Biochemist: The target is mouse endonuclease V: PPEETLSLWKGEQARLKARVVDRDTEAWQRDPSFSGLQKVGGVDVSFVKGDSVRACASLVVLSYPELKVVYEDSRMVGLKAPYVSGFLAFREVPFLVELVQRLQEKEPDLMPQVVLVDGNGVLHQRGFGVACHLGVLTELPCIGVAKKLLQVDGLENNALHKEKIVLLQAGGDTFPLIGSSGTVLGMALRSHDHSTKPLYVSVGHRISLEVAVRLTHHCCRFRIPEPIRQADIRSREYI

The starting binder is a nanobody: QVQLQESGGGLVQAGGSLRLSCTTSGFTFSSYAFSWFRQAPGEEREFVGEISSSGDTIRYADSVKGRFTISRDNAKNTFYLQMNSLKTEDTAVYYCARESVLSGTWGYDYWFDPWGQGTQVTVSS

Computed backbone of the complex, before any changes:
């Protein structure tokens, strides 16, 4: 893409980043058992293999703690922006915002109290990943849950990183992702007793890292948290 | 009993050098990665660097990269922080920590266990 477009995107990320709230803002977040949490959202964008334009975006809402789907909305979309590392959100977030707006119009009582996003939050080249972007634009608490380590700020998937992963022995075990800047960007989480590949959890918006990690773990029937897994299943059905 | 003890702190002039040691006991030293942190008055603890159990992978905070070197000596159950080209902003209490996990717990504080008691480094102009 043109250099002017990248400059505009960086400016937009910086402007929106100022609105990120990386602390708990909801009463249920402060309760040890998450009393008051009843609805957890998950979003996904899945791409048609070999097609840079067609994708399916999905939003699901699950009951908590039962983790049963109570709302789903999946739409095939045409991606307009090119993929650029560090700017993924500009391809996806408009469609995710639209799905949230559709939920507000169709079933406002089912609006989730937090959304788990397949991708990063503050663990990002400019501290503003897709989970931050969605969170700020919708003003919903958002958690970034990535399946692979984004190698930024001195974080590398090297022998030391793998050594730390080996030390995660049970579901719920974590280690901090401390950048070379000194910033704690997120946590690596072993999400399930039988899953040896961790998740990389980072704050999106209106949530502390501690709560984000704890909720993500509580949502895992499998390696991937159920809200994201169910969103992914719906997206894959359309492509 | 699992213990870490820092030593080698003191007063040094800007531009000078100092070597900190973290002596360990009560566990198999060679099985663990270790970290250095520092804390200036009124500030949160700041990551300085870490070293893998083998010693082959070492990572530094940007603020100290190129000036500080971490090493370990498995025969002495000790790891080190060589600090060169010291600046006044390096003034802090320096802590060593073992990197481990307490099963069934989460959080930043549970990955680093135990911590040493700290050693003061003061860099004067």
């Amino acid at each position: 893409p043109p250099e002017e477009t990248l400059s505009l995107w960086k400016g937009e990320q910086a402007r929106l980043k100022a609105r990120v709230v990386d602390r708990d803002t909801e009463a249920w977040q402060r309760d040890p058992s998450f009393s008051g949490l009843q609805k957890v959202g998950g979003v996904d964008v899945s791409f048609v293999k070999g097609d840079s334009v067609r994708a399916c975006a999905s939003l699901v809402v699950l009951s908590y703690p039962e983790l049963k789907v109570v709302y789903e909305d999946s739409r095939m979309v045409g991606l307009k922006a090119p993929y650029v590392s560090g700017f993924l959100a500009f391809r996806e977030v408009p469609f995710l915002v639209e799905l949230v707006q559709r939920l507000q119009e169709k079933e406002p009582d089912l609006m989730p109290q937090v959304v788990l996003v397949d991708g990063n939050g503050v663990l990002h080249q400019r501290g503003f990943g897709v989970a931050c972007h969605l969170g700020v634009l919708t003003e919903l608490p958002c958690i970034g849950v990535a399946k692979k380590l984004l190698q930024v700020d001195g974080l590398e998937n090297n022998a030391l990183h793998k050594e730390k992963i080996v030390l995660l022995q049970a579901g719920g075990d974590t280690f901090p992702l401390i950048g070379s800047s000194g910033t704690v960007l997120g946590m690596a989480l072993r999400s399930h007793d039988h899953s040896t590949k961790p998740l990389y959890v980072s704050v999106g918006h209106r949530i502390s890292l501690e709560v984000a990690v704890r909720l993500t773990h509580h949502c895992c029937r499998f390696r991937i948290p159920e809200p994201i897994r169910q969103a992914d299943i719906r997206s894959r059905e359309y492509i | 009993q699992v213990q870490l003890q820092e030593s080698g702190g003191g007063l040094v002039q800007a531009g000078g050098s100092l070597r900190l040691s973290c002596t360990t006991s009560g566990f198999t030293f060679s099985s663990y990665a270790f970290s250095w942190f520092r804390q200036a008055p009124g500030e949160e603890r700041e990551f300085v660097g870490e070293i893998s159990s083998s010693g082959d992978t070492i990572r530094y905070a940007d603020s100290v990269k190129g000036r500080f070197t971490i090493s370990r000596d498995n025969a002495k159950n000790t790891f080190y922080l060589q600090m060169n080209s010291l600046k006044t902003e390096d003034t802090a209490v320096y802590y060593c920590a073992r990197e481990s996990v307490l099963s069934g717990t989460w959080g930043y504080d549970y990955w680093f266990d135990p911590w040493g008691q700290g050693t003061q480094v003061t860099v004067s102009s």

Where does it sit?

Structural biologist: On a helix and neighboring strands, mainly target residues 153 to 187, plus a second helix near E210. Numbering is sequential along each chain, not an antibody scheme. None of these binders has been made or assayed; structures and outcomes alike are computed.

Biochemist: What does E99->W/S100->W/W106->N/W111->F do in the binder's CDR3?

Structural biologist: E99 forms a salt bridge with target K164, S100 has no steady partner, W106 touches target E210 and V213, and W111 covers target K164, L167, F175 and P176. The variant ranks worse. W99 meets K164 and P176, but N106 and F111 hardly engage, so lost packing may contribute.

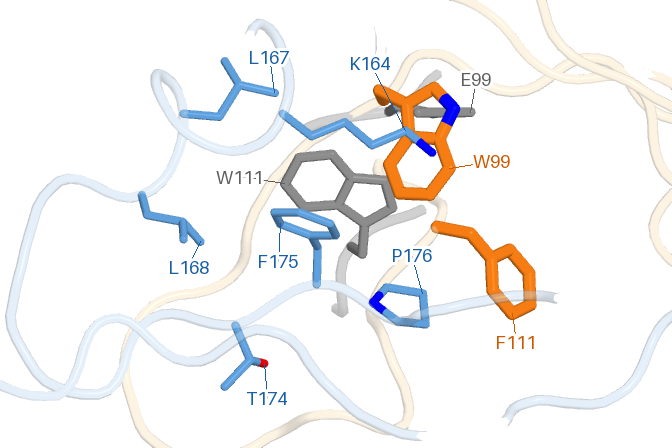
W111->F/E99->W near target K164 and P176, with old side chains gray, new ones orange and target residues blue. In every panel, a dashed line is a polar contact in that particular model; the text counts only contacts that most of the models share.

Biochemist: And E50->Q/E99->Y/V101->Y/Y108->M?

Structural biologist: Both glutamates pair with target K164, V101 touches target L167 and D173, and Y108 touches target P176. The calculation strongly disfavors this. Q50 and Y101 make hydrogen bonds, but these probably cannot replace both salt bridges.

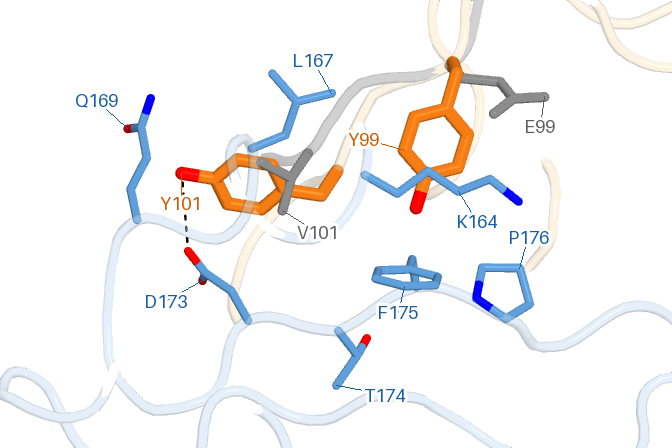
V101->Y/E99->Y near target K164, L167 and D173.

Biochemist: What about E99->D/G104->H/T105->G/Y110->N?

Structural biologist: Besides E99's salt bridge, little is engaged: G104 and T105 graze target D173 and G172, and Y110 is free. This ranks far better and becomes the working design. H104 hydrogen-bonds to D173, while binder W106 and W111 reach target L209 and M187, respectively. D99 only brushes K164, so that bridge seems dispensable. The loop may settle better, though no single mutation can take credit.

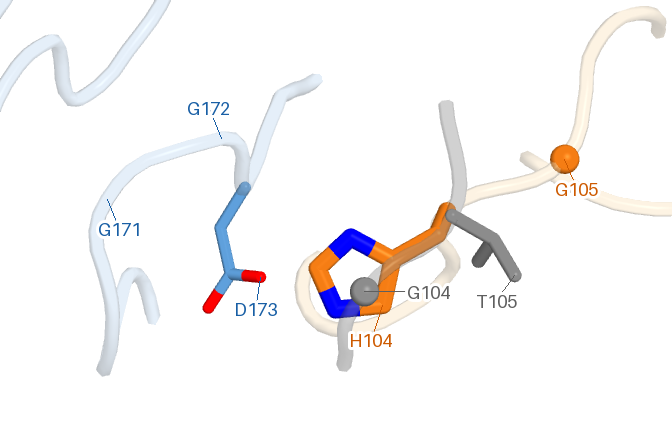
G104->H/T105->G near target G172 and D173, with the old binder overlaid on the new pose.

Biochemist: And S53->Y in CDR2?

Structural biologist: S53 hydrogen-bonds to target E163 through both backbone and side chain. The mutation is predicted to destabilize the complex. Tyrosine rests against E163 but keeps only the backbone bond, suggesting that serine's short hydroxyl suits this carboxylate.

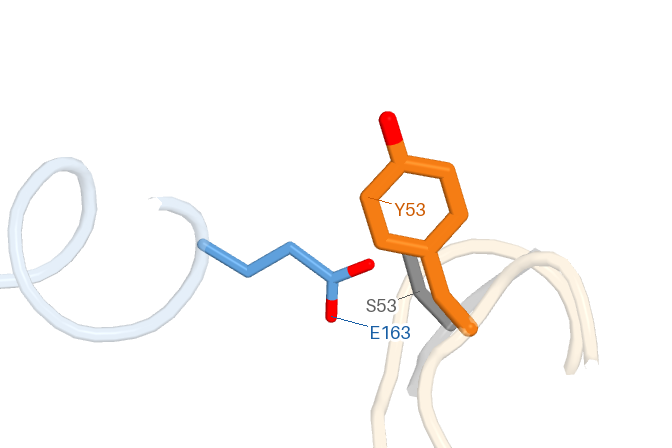
S53->Y beside target E163.

Biochemist: How does A97->V/H104->S fare?

Structural biologist: A97 has no steady contact, and H104 bonds to target D173. The variant is slightly favored and carries forward. Neither new residue holds the target, but binder V101 gains D173 and Y108 gains target I178, so the benefit may be indirect.

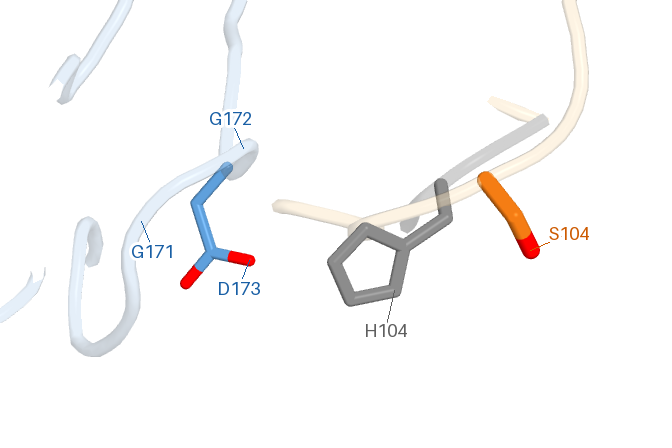
H104->S near target G172 and D173.

Biochemist: And S53->N/V101->K?

Structural biologist: S53 bonds to target E163, and V101 nestles against target L167, L168 and D173. This ranks far worse. N53 keeps the bonds, whereas K101 disengages. A charged side chain probably suits those leucines poorly.

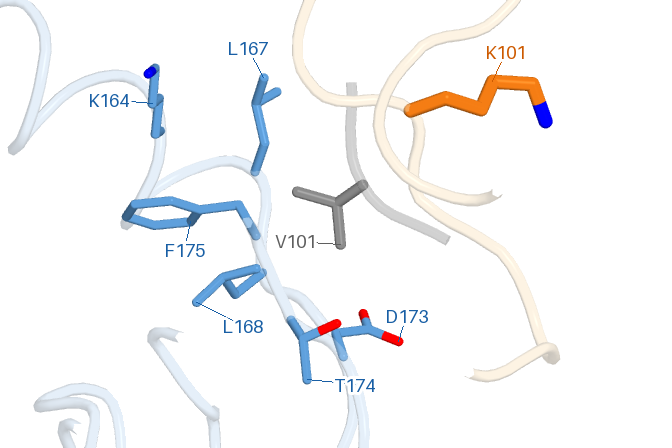
V101->K near target L167, L168 and D173.

Biochemist: What of L102->K/W106->H?

Structural biologist: L102 skims target D173 and T174, while W106 lies against target M187, L209 and E210. The ranking hardly moves, so the working design stays. K102 is free and H106 touches target G172. New contacts elsewhere, including binder Y108's backbone bond to T174, may compensate.

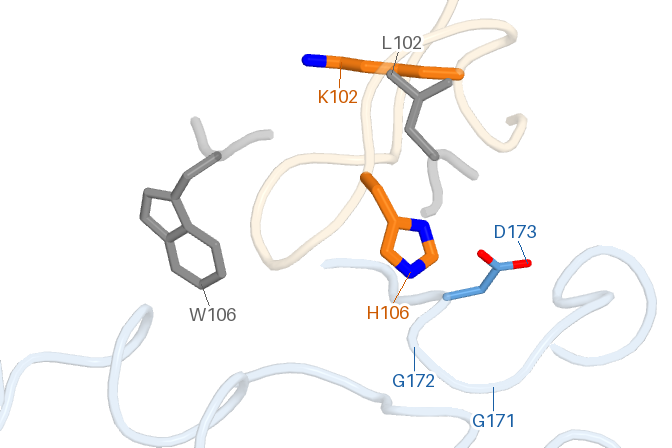
W106->H/L102->K near target G172 and D173, with the old binder overlaid on the new pose.

Biochemist: And V97->A/L102->T/G105->N?

Structural biologist: Of these, only L102 reaches the target, and lightly. The calculation is essentially indifferent, and nothing is kept. T102 adds backbone hydrogen bonds with target T174, perhaps offset by lost packing on target D173, P176 and I178.

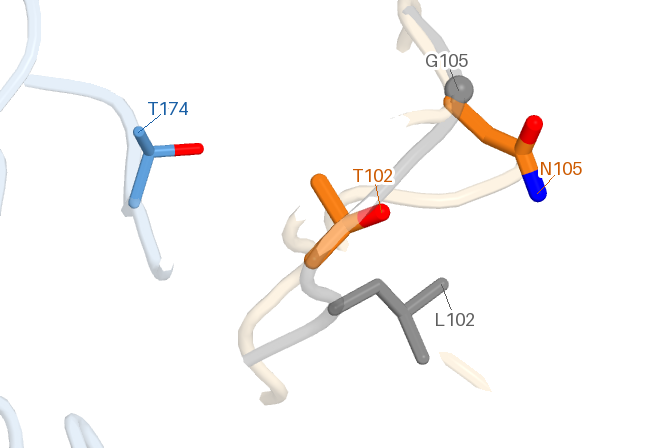
L102->T/G105->N near target T174.

Biochemist: What about just V97->A/L102->T?

Structural biologist: Again V97 is free and L102 skims the target. This ranks better and becomes the working design. T102 bonds to target T174 as before, plausibly fastening the loop to that strand, and the D173 and I178 contacts survive. The two variants differ only at binder position 105, where glycine's flexibility may help.

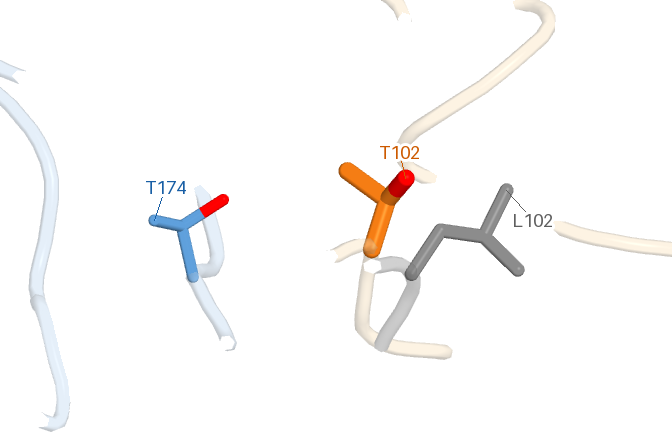
L102->T beside target T174.

Biochemist: And S100->T/S103->P/N110->Y?

Structural biologist: S100 brushes target L167 and F175, S103 brushes target G172 and D173, and N110 is free. The variant is predicted to destabilize the complex greatly. The new residues touch much the same spots, but binder T102 loses its bonds to target T174, possibly because proline constrains the adjoining backbone.

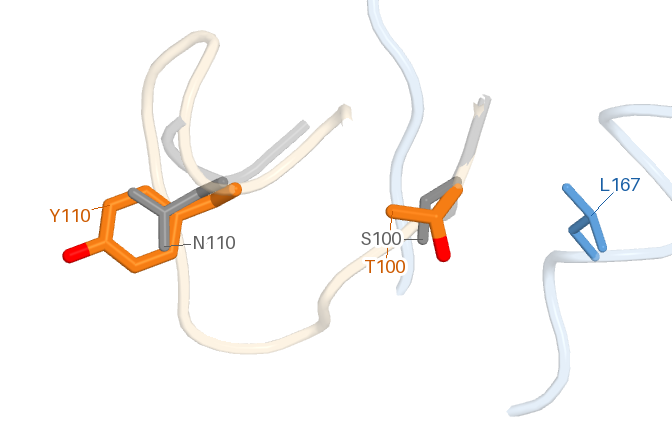
S100->T/N110->Y with target L167.

Biochemist: How about E50->S/R59->S/S104->Y?

Structural biologist: E50 pairs with target K164, R59 bonds to the backbone of target I178, and both touch target L160; S104 is free. The calculation disfavors this. The serines retain some L160 contact and Y104 finds no partner. Losing the salt bridge and hydrogen bond probably outweighs removing R59's positive charge from beside K164.

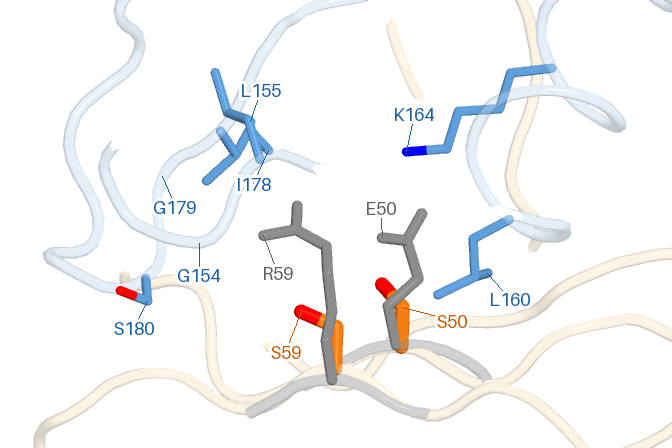
R59->S/E50->S near target L160, K164 and I178.

Biochemist: And S31->K/D56->S/S100->T?

Structural biologist: S31, in CDR1, grazes target E163, D56 is free, and S100 grazes target L167 and F175. This ranks about level and is set aside. The replacements remain peripheral, with no salt bridge from K31, which may explain it.

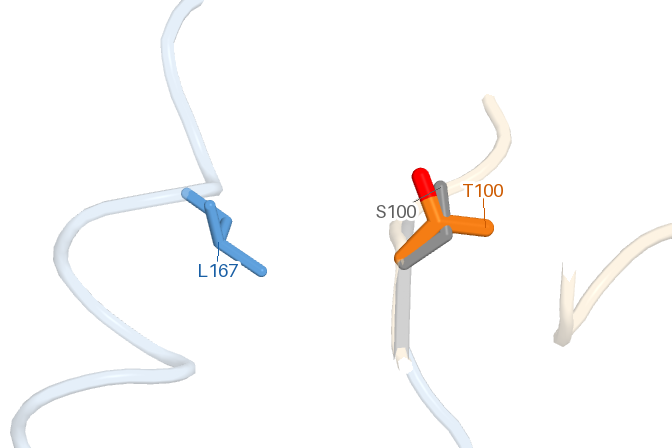
S100->T near target L167.

Biochemist: What does A33->R do?

Structural biologist: A33, also in CDR1, lightly touches target L160 and E163. Predicted stability is about unchanged, and the working design stands. Arginine forms a salt bridge with E163, but binder F37 and V101 lose contacts, perhaps canceling the gain.

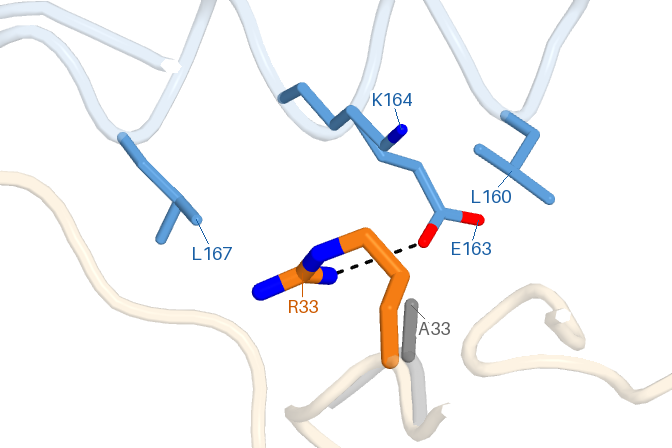
A33->R near target E163 and L167.

Biochemist: And S100->T/G107->S/N110->Y?

Structural biologist: S100 brushes target L167 and F175; the others have no steady partner. The variant is neither favored nor disfavored, and is not kept. Its new residues scarcely engage. Since S100->T/N110->Y is tolerated here, S103->P looks like the cause of the earlier drop, although it is never tried alone.

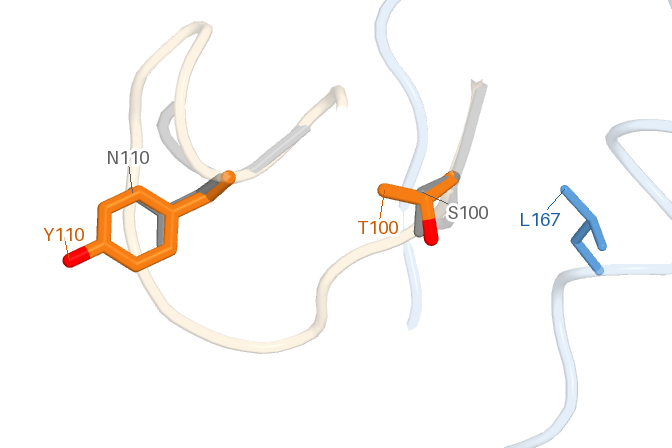
S100->T/N110->Y with target L167.

Biochemist: Which design comes out best overall?

Structural biologist: The one carrying E99->D/L102->T/G104->S/T105->G/Y110->N, which ranks far better than the start and has a confidently predicted interface: QVQLQESGGGLVQAGGSLRLSCTTSGFTFSSYAFSWFRQAPGEEREFVGEISSSGDTIRYADSVKGRFTISRDNAKNTFYLQMNSLKTEDTAVYYCARDSVTSSGWGYDNWFDPWGQGTQVTVSS

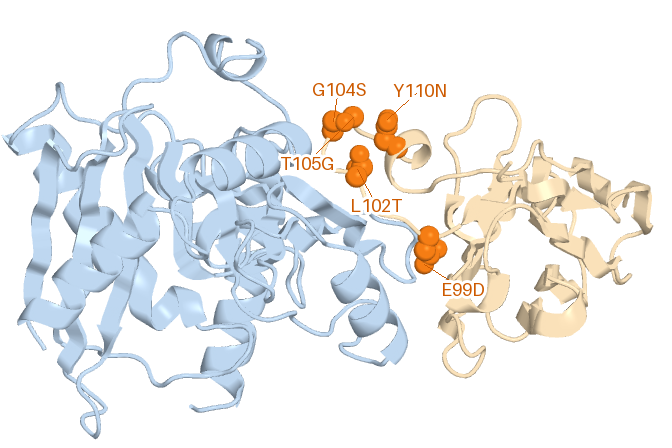
The final complex, with the target pale blue, the binder pale orange and side chains that differ from the start as orange spheres.

Biochemist: So what does this target want from a binder?

Structural biologist: Along the target's main contact helix, the predictions favor an acid at binder position 50 for K164, a small hydroxyl at 53 for E163, and a compact hydrophobe at 101 for L167 and L168. On the strands, they favor binder T102 bonding to target T174, and binder R59 to the backbone of target I178.

Aromatics supply much of the modelled packing: binder F37, F47, Y108 and F112 surround I178, and W111 covers target P176, V184 and M187. Binder W106 reaches the second helix but appears more replaceable.

The calculation prefers glycine to asparagine at binder position 105 and disfavors tyrosine at 53. Judging from combined mutations only, it also argues against lysine or tyrosine at 101, aromatics at 99, proline at 103 and shrinking W111.